User: What surface of the target does this binder cover?

Expert: The nanobody covers an acidic patch of loops and neighbouring helix on a BRCT domain of DNA ligase 4 from Cryptococcus neoformans var. neoformans serotype D. All structures and binding effects here are computed, and only experiments could confirm them.

User: These are the sequences, numbered sequentially along each chain, without an antibody numbering scheme.

Target: DEDRIFYHLAFYIDTAKNAAVNGLESSSPSFDTQERLVKVEKLLIENGGRVARSISDPKLTHIIMDDEDSRRYVELTRKTAMPKRKHIVTPKWVEDCVDEETLLDEDLYKP

Starting nanobody: QVQLQESGGGLVQPGGSLRLSCAASGSFLSDGINGWYRQAPGKQREQVATILRSGGTIYADSVKGRFTISRDNAKNTVYLQMNSLKPEDTAVYYCNALERLGRGNYIESWGQGTQVTVSS

The predicted pose of the binder on its target:
């Protein structure tokens, strides 16, 4: 549906499960962080977004990750730079987009 | 579509303060999203601060704790209070407005900019 907020966008969500499946470095995120990421996945799907299974998905546009993990930010930036740089943003970006009913500029939501 | 005019820029010493204003006409700011951006010579325009419809605010890391965005609905004006100014804050500052039309739809408007120069 072209009117959905996240129409045509594809998302990798950096949960511990997804990180393990994609061969990313180990981390021990808090329960609250994981719960927030799971809730964000539902928000994305409910609002027209596609959740990608792999960080190598050629149509990937966005990466959602925890705002307190700078080492993971560097890792994800490097591993998803090609063919085109992706927007790496915190869960707050998704939550605010849904609350505002519009796609917000990603620049202030970088982890 | 809203029309925006910035004011309040000028020359200030490091550590000083300025308050930028962005007066809106032709439409109301109160049901929209407003932001301040800046562009230094030879650099791309960057987002500095955003105020959401709810009143929630978001800031670039480089200005957190020093800059405050606010909106006065009665005056149809958005402000940027800039404290503890540094030479790297030197730029042309632009305000913008996103007027909500519906889900996934918005109209974006920009002001003409106001120069801020932080120099000893």
């Amino acid at each position: 549906d072209e009117d959905r907020i996240f129409y045509h966008l594809a998302f990798y969500i950096d949960t511990a499960k997804n990180a393990a499946v994609n061969g990313l470095e180990s981390s021990s995120p808090s329960f609250d962080t994981q719960e927030r990421l799971v809730k964000v996945e539902k928000l994305l799907i409910e609002n027209g977004g596609r959740v990608a299974r792999s960080i190598s998905d050629p149509k990937l546009t966005h990466i959602i990750m925890d705002d307190e993990d700078s080492r993971r930010y560097v890792e994800l930036t490097r591993k998803t730079a090609m063919p085109k740089r992706k927007h790496i943003v915190t869960p707050k970006w998704v939550e605010d987009c849904v609350d505002e009913e519009t796609l917000l500029d990603e620049d202030l939501y970088k982890p | 579509q809203v029309q925006l005019q910035e004011s309040g820029g000028g020359l200030v010493q490091p550590g000083g303060s300025l308050r930028l204003s962005c007066a809106a006409s032709g439409s109301f700011l109160s049901d929209g999203i407003n932001g301040w951006y800046r562009q230094a010579p030879g650099k791309q325009r960057e987002q500095v601060a955003t105020i959401l419809r709810s009143g929630g605010t978001i800031y670039a890391d480089s200005v957190k704790g020093r800059f405050t965005i606010s909106r006065d609905n009665a005056k149809n004006t958005v402000y940027l209070q800039m404290n503890s100014l540094k030479p790297e804050d030197t730029a042309v500052y632009y305000c913008n407005a996103l007027e909500r039309l519906g889900r996934g739809n918005y109209i974006e408007s920009w002001g003409q900019g106001t120069q801020v120069t932080v120099s000893s």

Each variant is built on the incumbent, the best design so far, and compared with it. Suppose I claim that Leu101Met improves binding. Do you agree?

Expert: I disagree; predicted binding is about equal. Neither leucine nor methionine at this CDR3 position keeps a steady contact with the target, so the swap has little to act on. The starting design remains the incumbent.

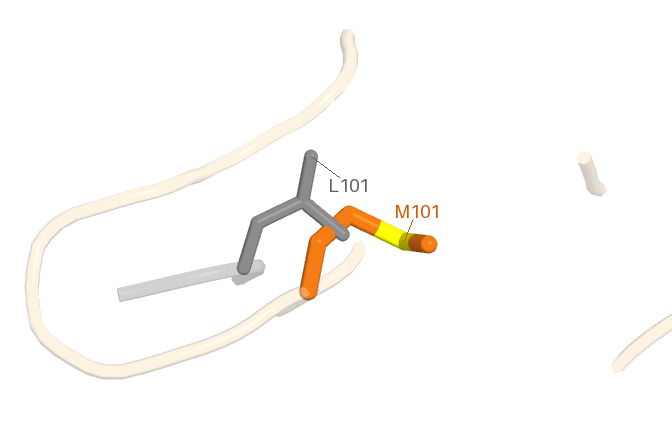
Leu101Met has no target residue near enough to draw; close-ups show the old side chain in gray, the new in orange and target residues in blue. Dashes in these pictures mark polar contacts in a single prediction; the text follows the consensus of the predictions, so the two can differ.

User: How do you rate Arg53Thr: does it help, hurt or do neither?

Expert: It hurts predicted binding badly and is dropped. In CDR2, Arg53 lies against the target's Glu100, forms a salt bridge with it and hydrogen-bonds to it through its own backbone. It also hydrogen-bonds to the backbone of the target's Asp99. With threonine, the binder cannot be placed reliably. A short, neutral side chain probably lacks the reach and charge this acidic spot calls for.

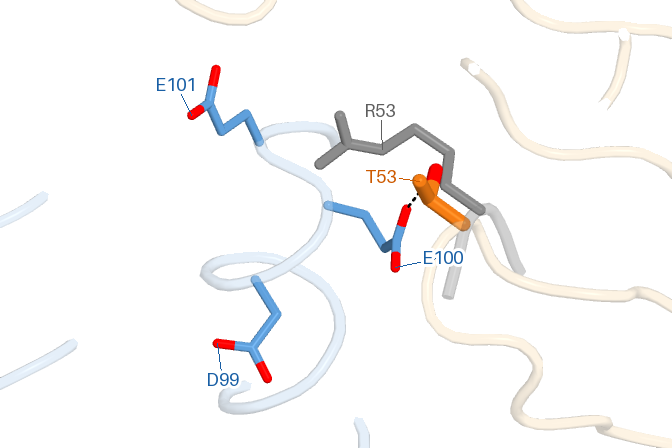
Arg53Thr is shown with the target's Asp99, Glu100 and Glu101.

User: Is Gly102Val bad news for binding?

Expert: No, the predicted news is neutral. This CDR3 position has no lasting contact with the target as glycine or as valine. The loop seems to tolerate the added bulk without gaining from it, and the incumbent stays.

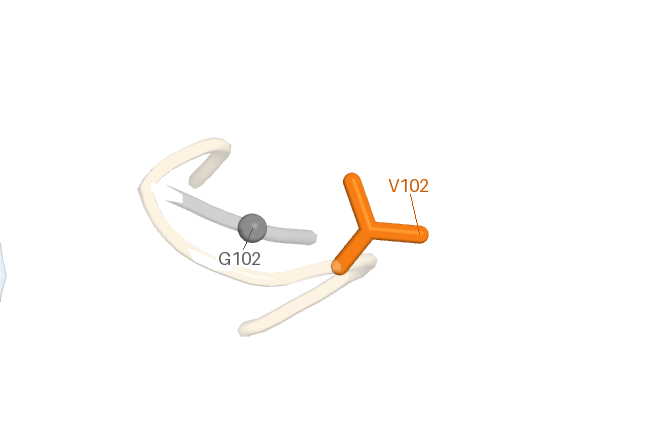
Gly102Val is shown with the old binder laid onto the new pose and no target residue close enough to draw.

User: Does Ile33Leu make the binder stickier?

Expert: No, it is predicted to be far less sticky, so isoleucine stays. Ile33, in CDR1, rests against the target's Glu100, while the leucine variant has no dependable binding pose. The side chains are isomers, which points to shape: leucine branches one carbon farther from the backbone and may fit this spot poorly.

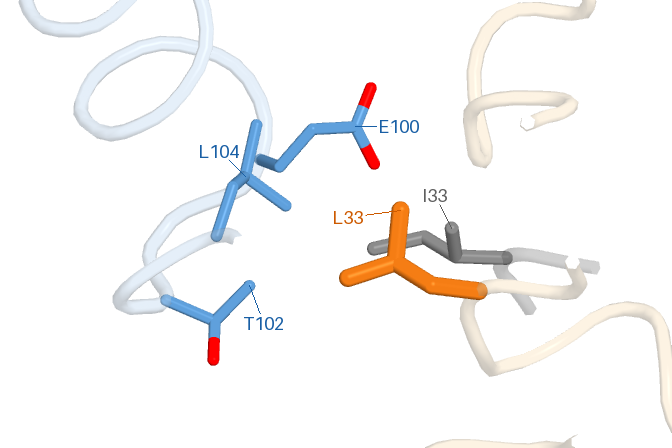
Ile33Leu is shown with the target's Glu100, Thr102 and Leu104.

User: Is Arg103Ser an upgrade over the incumbent?

Expert: No, it is a predicted downgrade and is not kept. Arg103, in CDR3, only grazes the target's Asp3 and Glu101, and serine holds no steady contact. Opposite charges attract even without close packing, so losing a long, positive side chain near these acids could explain the decline.

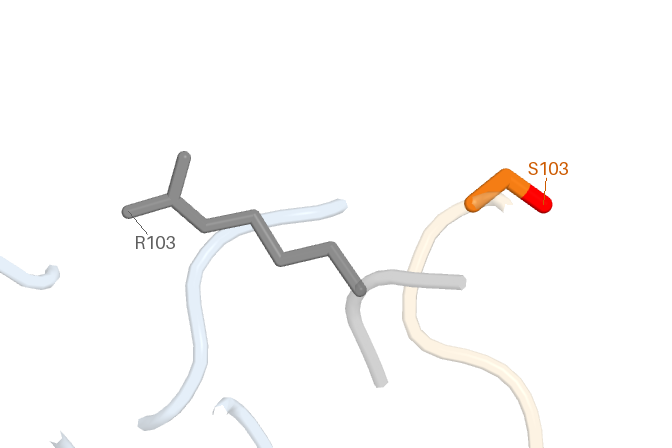
Arg103Ser is shown with the old binder superimposed on the new pose and no target residue within drawing range.

User: Is Gly56Gln expected to enhance or reduce affinity?

Expert: It is expected to enhance it. Gly56, in CDR2, offers the target no stable contact, whereas glutamine hydrogen-bonds to Lys92 on a target helix. Its long side chain ends in an amide that can accept a hydrogen bond from lysine, a likely source of the gain. This variant becomes the incumbent.

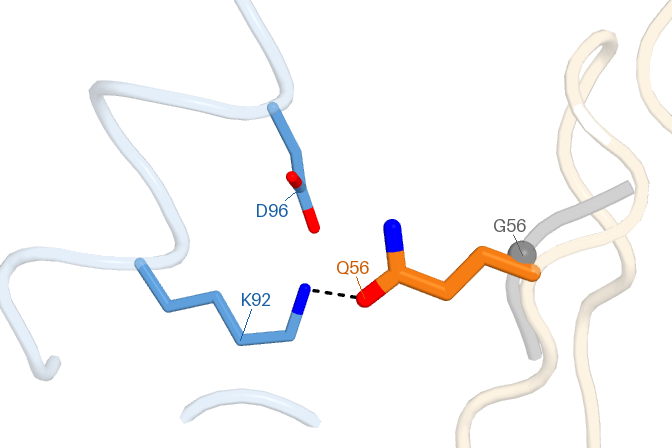
Gly56Gln is shown with the target's Lys92 and Asp96.

User: My claim is that Ile33Val beats the incumbent. Agree or disagree?

Expert: I agree; it is predicted to bind better and is carried forward. Valine keeps isoleucine's contact with the target's Glu100 and also meets the target's Leu104. CDR3 contacts shift too. The binder's Leu98 now leans on the target's Thr102, its Asn105 hydrogen-bonds to the target's Asp3, and its Arg103 trades a salt bridge with the target's Glu101 for one with Asp3. The binder's Tyr106 loses a hydrogen bond to the target's Glu100 backbone.

Valine branches next to the backbone, as isoleucine does and leucine does not. The site may prefer that shape, with the smaller version letting the surfaces settle together.

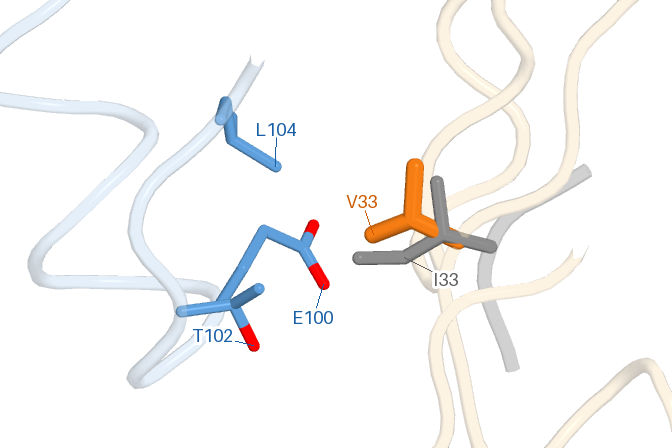
Ile33Val is shown with the target's Glu100, Thr102 and Leu104.

User: Would you rate Gly102Asp as helpful, harmful or neutral?

Expert: Harmful, by prediction, so glycine stays. In the incumbent, Gly102 brushes the target's Glu101. Aspartate makes no steady contact, although the binder's Arg100 comes to rest against that glutamate. Since valine was tolerated here earlier, negative charge near an acidic surface is a likelier cause than size.

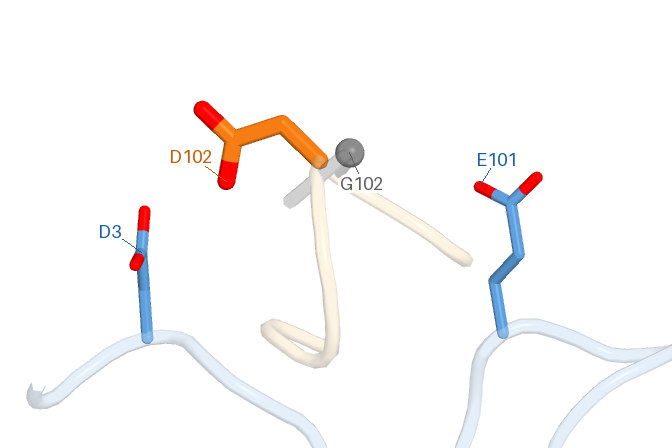
Gly102Asp is shown with the target's Asp3 and Glu101.

User: Frankly, does binding suffer with Gly104Ile?

Expert: Yes, predicted binding suffers, and the mutation is set aside. Gly104, in CDR3, lightly touches the target's Asp3, Ile5 and Glu101, and isoleucine keeps none of this. The binder also loses the contact of its Leu98 with the target's Thr102 and the hydrogen bond from its Asn105 to the target's Asp3, while its Arg53 gains a bond to the target's Glu100 backbone. Glycine's small size and flexibility may be what lets this loop approach closely.

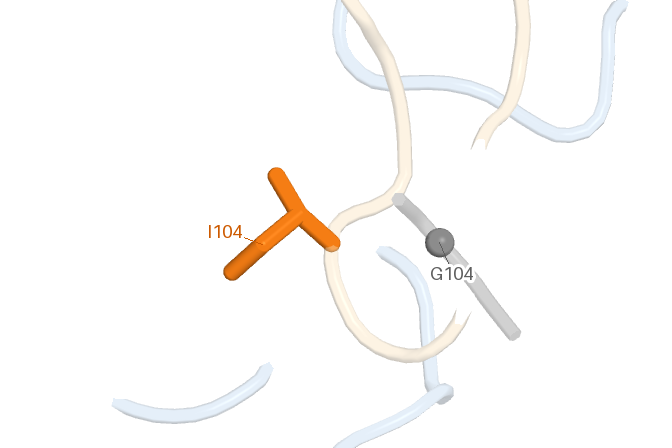
Gly104Ile is shown with the old binder overlaid on the new pose and no target residue near enough to appear.

User: Is the binder any stickier with Ile58Leu/Leu98Arg/Leu101Met?

Expert: Yes, it is predicted to be stickier, and all three mutations enter the incumbent. In CDR2, Leu58 sits against the target's Leu108 and Tyr109, as isoleucine did. In CDR3, Arg98 gives up leucine's contact with the target's Thr102, instead hydrogen-bonding to the target's Leu103 backbone and lying against its Asp105. The binder's Met101 still has no steady partner, and its Arg53 adds a hydrogen bond to the target's Glu100 backbone.

Arginine beside an aspartate is chemically attractive, and Leu101Met alone was neutral earlier, but the credit belongs to the combination.

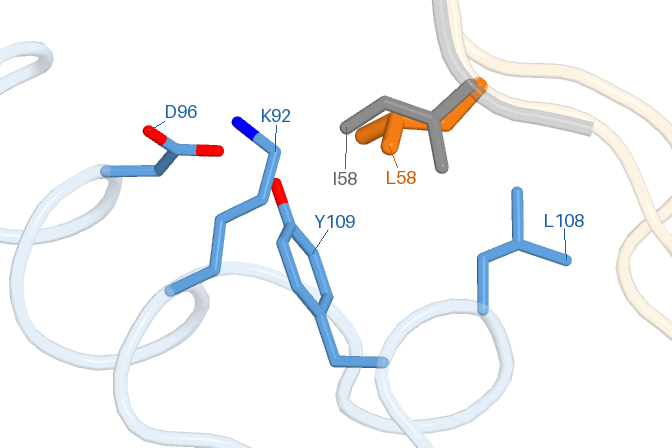
Ile58Leu is shown with the target's Lys92, Asp96, Leu108 and Tyr109.

User: Does Tyr106Phe count as an upgrade?

Expert: No, it is a sideways move in the predictions, and tyrosine stays. Tyr106, in CDR3, contacts the target's Thr102 and Leu103, while phenylalanine keeps only Leu103. The hydroxyl and the threonine contact apparently contribute little.

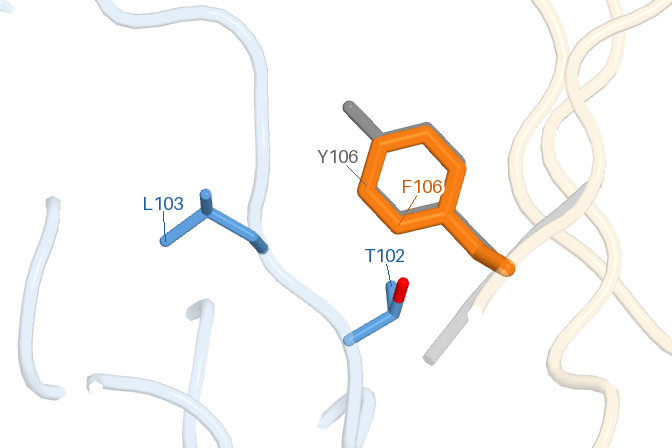
Tyr106Phe is shown with the target's Thr102 and Leu103.

User: Should I expect Val33Ile/Arg53Tyr/Gln56Ile to raise or lower affinity?

Expert: It is expected to lower it sharply, and the variant is discarded. Where Val33 nestled against the target's Glu100 and Leu104, isoleucine only skims them and Thr102. Tyr53 still lies against the target's Glu100 and bonds to it through its own backbone, but loses arginine's salt bridge and the hydrogen bonds to the target's backbone at Asp99 and Glu100. Ile56 loses the bond to the target's Lys92.

Elsewhere, the binder's Leu52 leaves the target's Asp96, and its Tyr106 leaves the target's Thr102. The binder's Thr50, Ser54 and Arg98 gain contacts with the target's Leu108, Glu100 and Asp105, respectively, without making up the loss. The variant undoes two earlier gains and removes a charge pair, so the blame is probably shared.

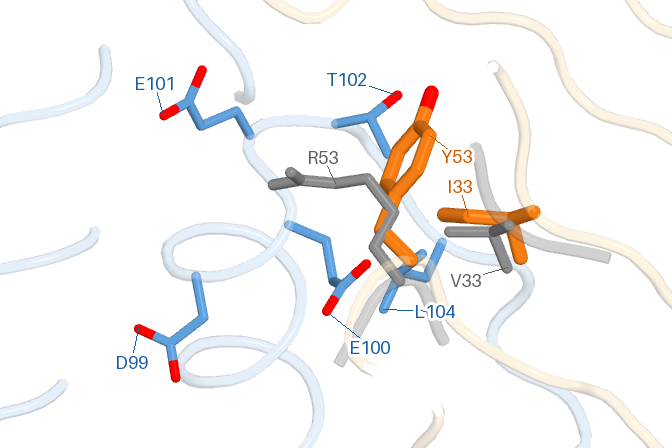
Arg53Tyr and Val33Ile are shown with the target's Asp99, Glu100, Glu101, Thr102 and Leu104.

User: Say I claim that Arg98Lys/Tyr106Glu/Glu108Asp binds better than the incumbent. Do you agree?

Expert: I disagree; it is predicted to be about equal, so none of these CDR3 mutations is kept. Lys98 replaces arginine's bond to the target's Leu103 backbone with a salt bridge to its Asp105 and a contact with its Thr102. Glu106 gives up tyrosine's packing and merely grazes the target's Leu103. Asp108 brings a negative charge near the target's Asp105, where glutamate had no steady contact.

The binder's framework Gln47 also loses touch with the target's Asp105 and Asp107, while its Arg53 exchanges a hydrogen bond to the target's Asp99 backbone for one to Thr102. Gains and losses may cancel, but the individual effects cannot be separated.

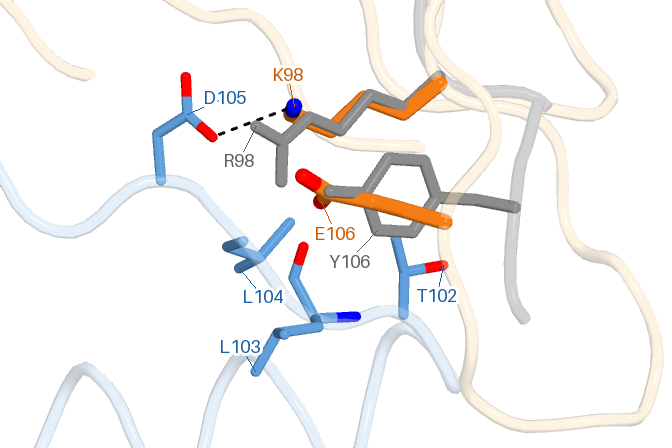
Arg98Lys and Tyr106Glu are shown with the target's Thr102, Leu103, Leu104 and Asp105.

User: How does Tyr59Phe rate: a help, a hindrance or neutral?

Expert: It is predicted to be neutral, leaving the incumbent unchanged. Either ring at this CDR2 position makes only glancing contact with the target's Leu108, so the hydroxyl seems to have no real role at the interface.

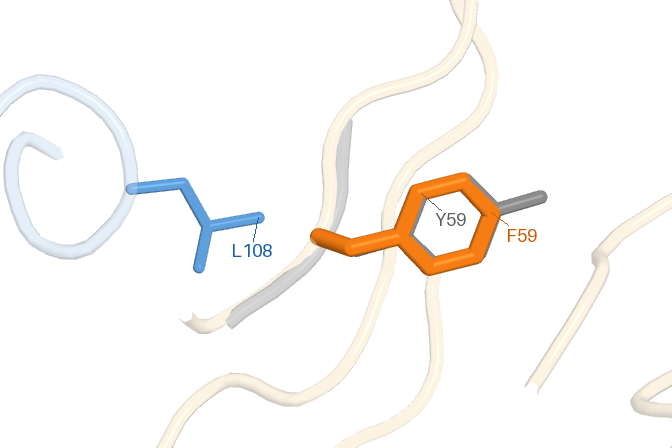
Tyr59Phe is shown with the target's Leu108.

User: Does Asn34Pro spell bad news for binding?

Expert: No, it is good news: predicted binding rises, and this becomes the incumbent. Neither residue at this CDR1 position steadily contacts the target, so the effect looks indirect. The binder's Thr50 now meets the target's Leu108, its Arg98 forms a salt bridge with the target's Asp105, and its Arg100 trades a salt bridge with the target's Glu101 for a hydrogen bond to the Asp3 backbone. The binder's Arg53 loses its bond to the target's Asp99 backbone, and its Arg103 stops packing against the target's Asp3.

Proline restricts the backbone and might hold the region around the binder's Val33 in a useful shape, though the contacts do not establish that.

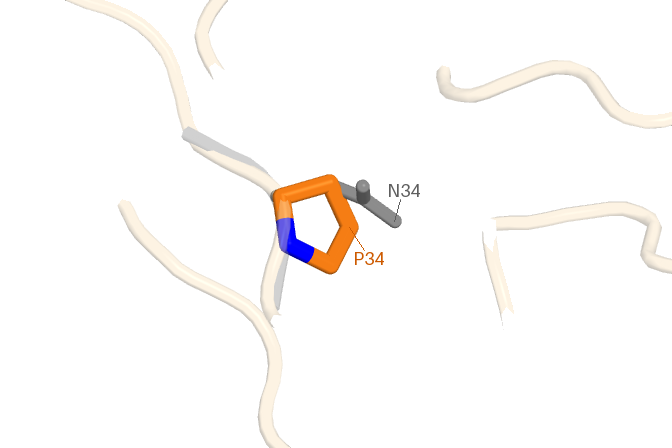
Asn34Pro is shown with no target residue close enough to draw.

User: Does Arg53Tyr on its own make the binder stickier?

Expert: No, it is predicted to be less sticky, so arginine stays. Tyrosine retains the hydrogen bond from its own backbone to the target's Glu100, but loses the salt bridge, the packing and the bond to that residue's backbone. With threonine also faring poorly, the position seems to need positive charge at the end of a long side chain, which bulk does not replace.

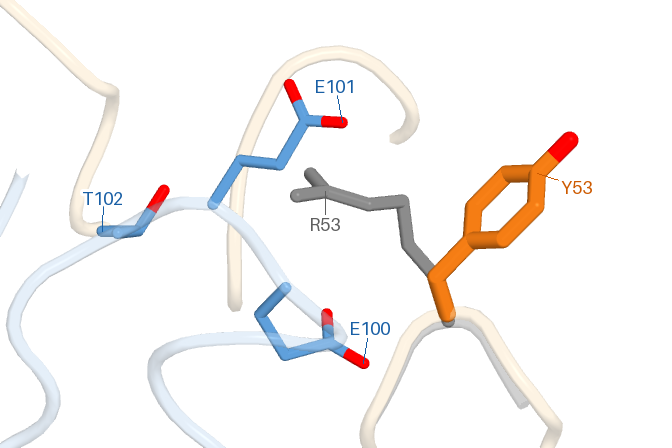
Arg53Tyr is shown with the target's Glu100, Glu101 and Thr102.

User: Which design comes out best overall?

Expert: The one carrying Ile33Val/Asn34Pro/Gly56Gln/Ile58Leu/Leu98Arg/Leu101Met. It is predicted to bind far better than the starting nanobody, and its interface is modelled with confidence.

Its sequence is: QVQLQESGGGLVQPGGSLRLSCAASGSFLSDGVPGWYRQAPGKQREQVATILRSGQTLYADSVKGRFTISRDNAKNTVYLQMNSLKPEDTAVYYCNARERMGRGNYIESWGQGTQVTVSS

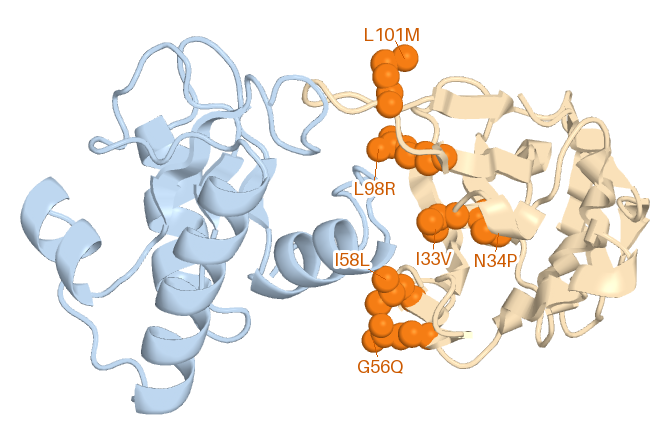
The final complex has the target in pale blue, the binder in pale orange and side chains that differ from the start as orange spheres.

User: So what does this target want from a binder?

Expert: The predictions favor positive side chains facing its acids: the binder's Arg53 at the target's Glu100, Arg103 at Glu2 and, with less direct evidence, Arg98 at Asp105. Around these, they favor a small, branched Val33 against the target's Glu100 and Leu104, proline beside it at binder position 34, and a polar Gln56 reaching the target's Lys92. A hydrophobic residue at binder position 58 covers the target's Leu108 and Tyr109, and the framework's Tyr37 and Gln47 meet the target's Asp105. The binder's Gly104 is best kept small, since in the final model its backbone hydrogen-bonds to that of the target's Ile5 and Tyr7.

Conservative swaps at binder positions 59, 101 and 106 matter little. The predictions argue against leucine at binder position 33, aspartate at 102, a bulky isoleucine at 104, and neutral replacements for the arginines at 53 and 103.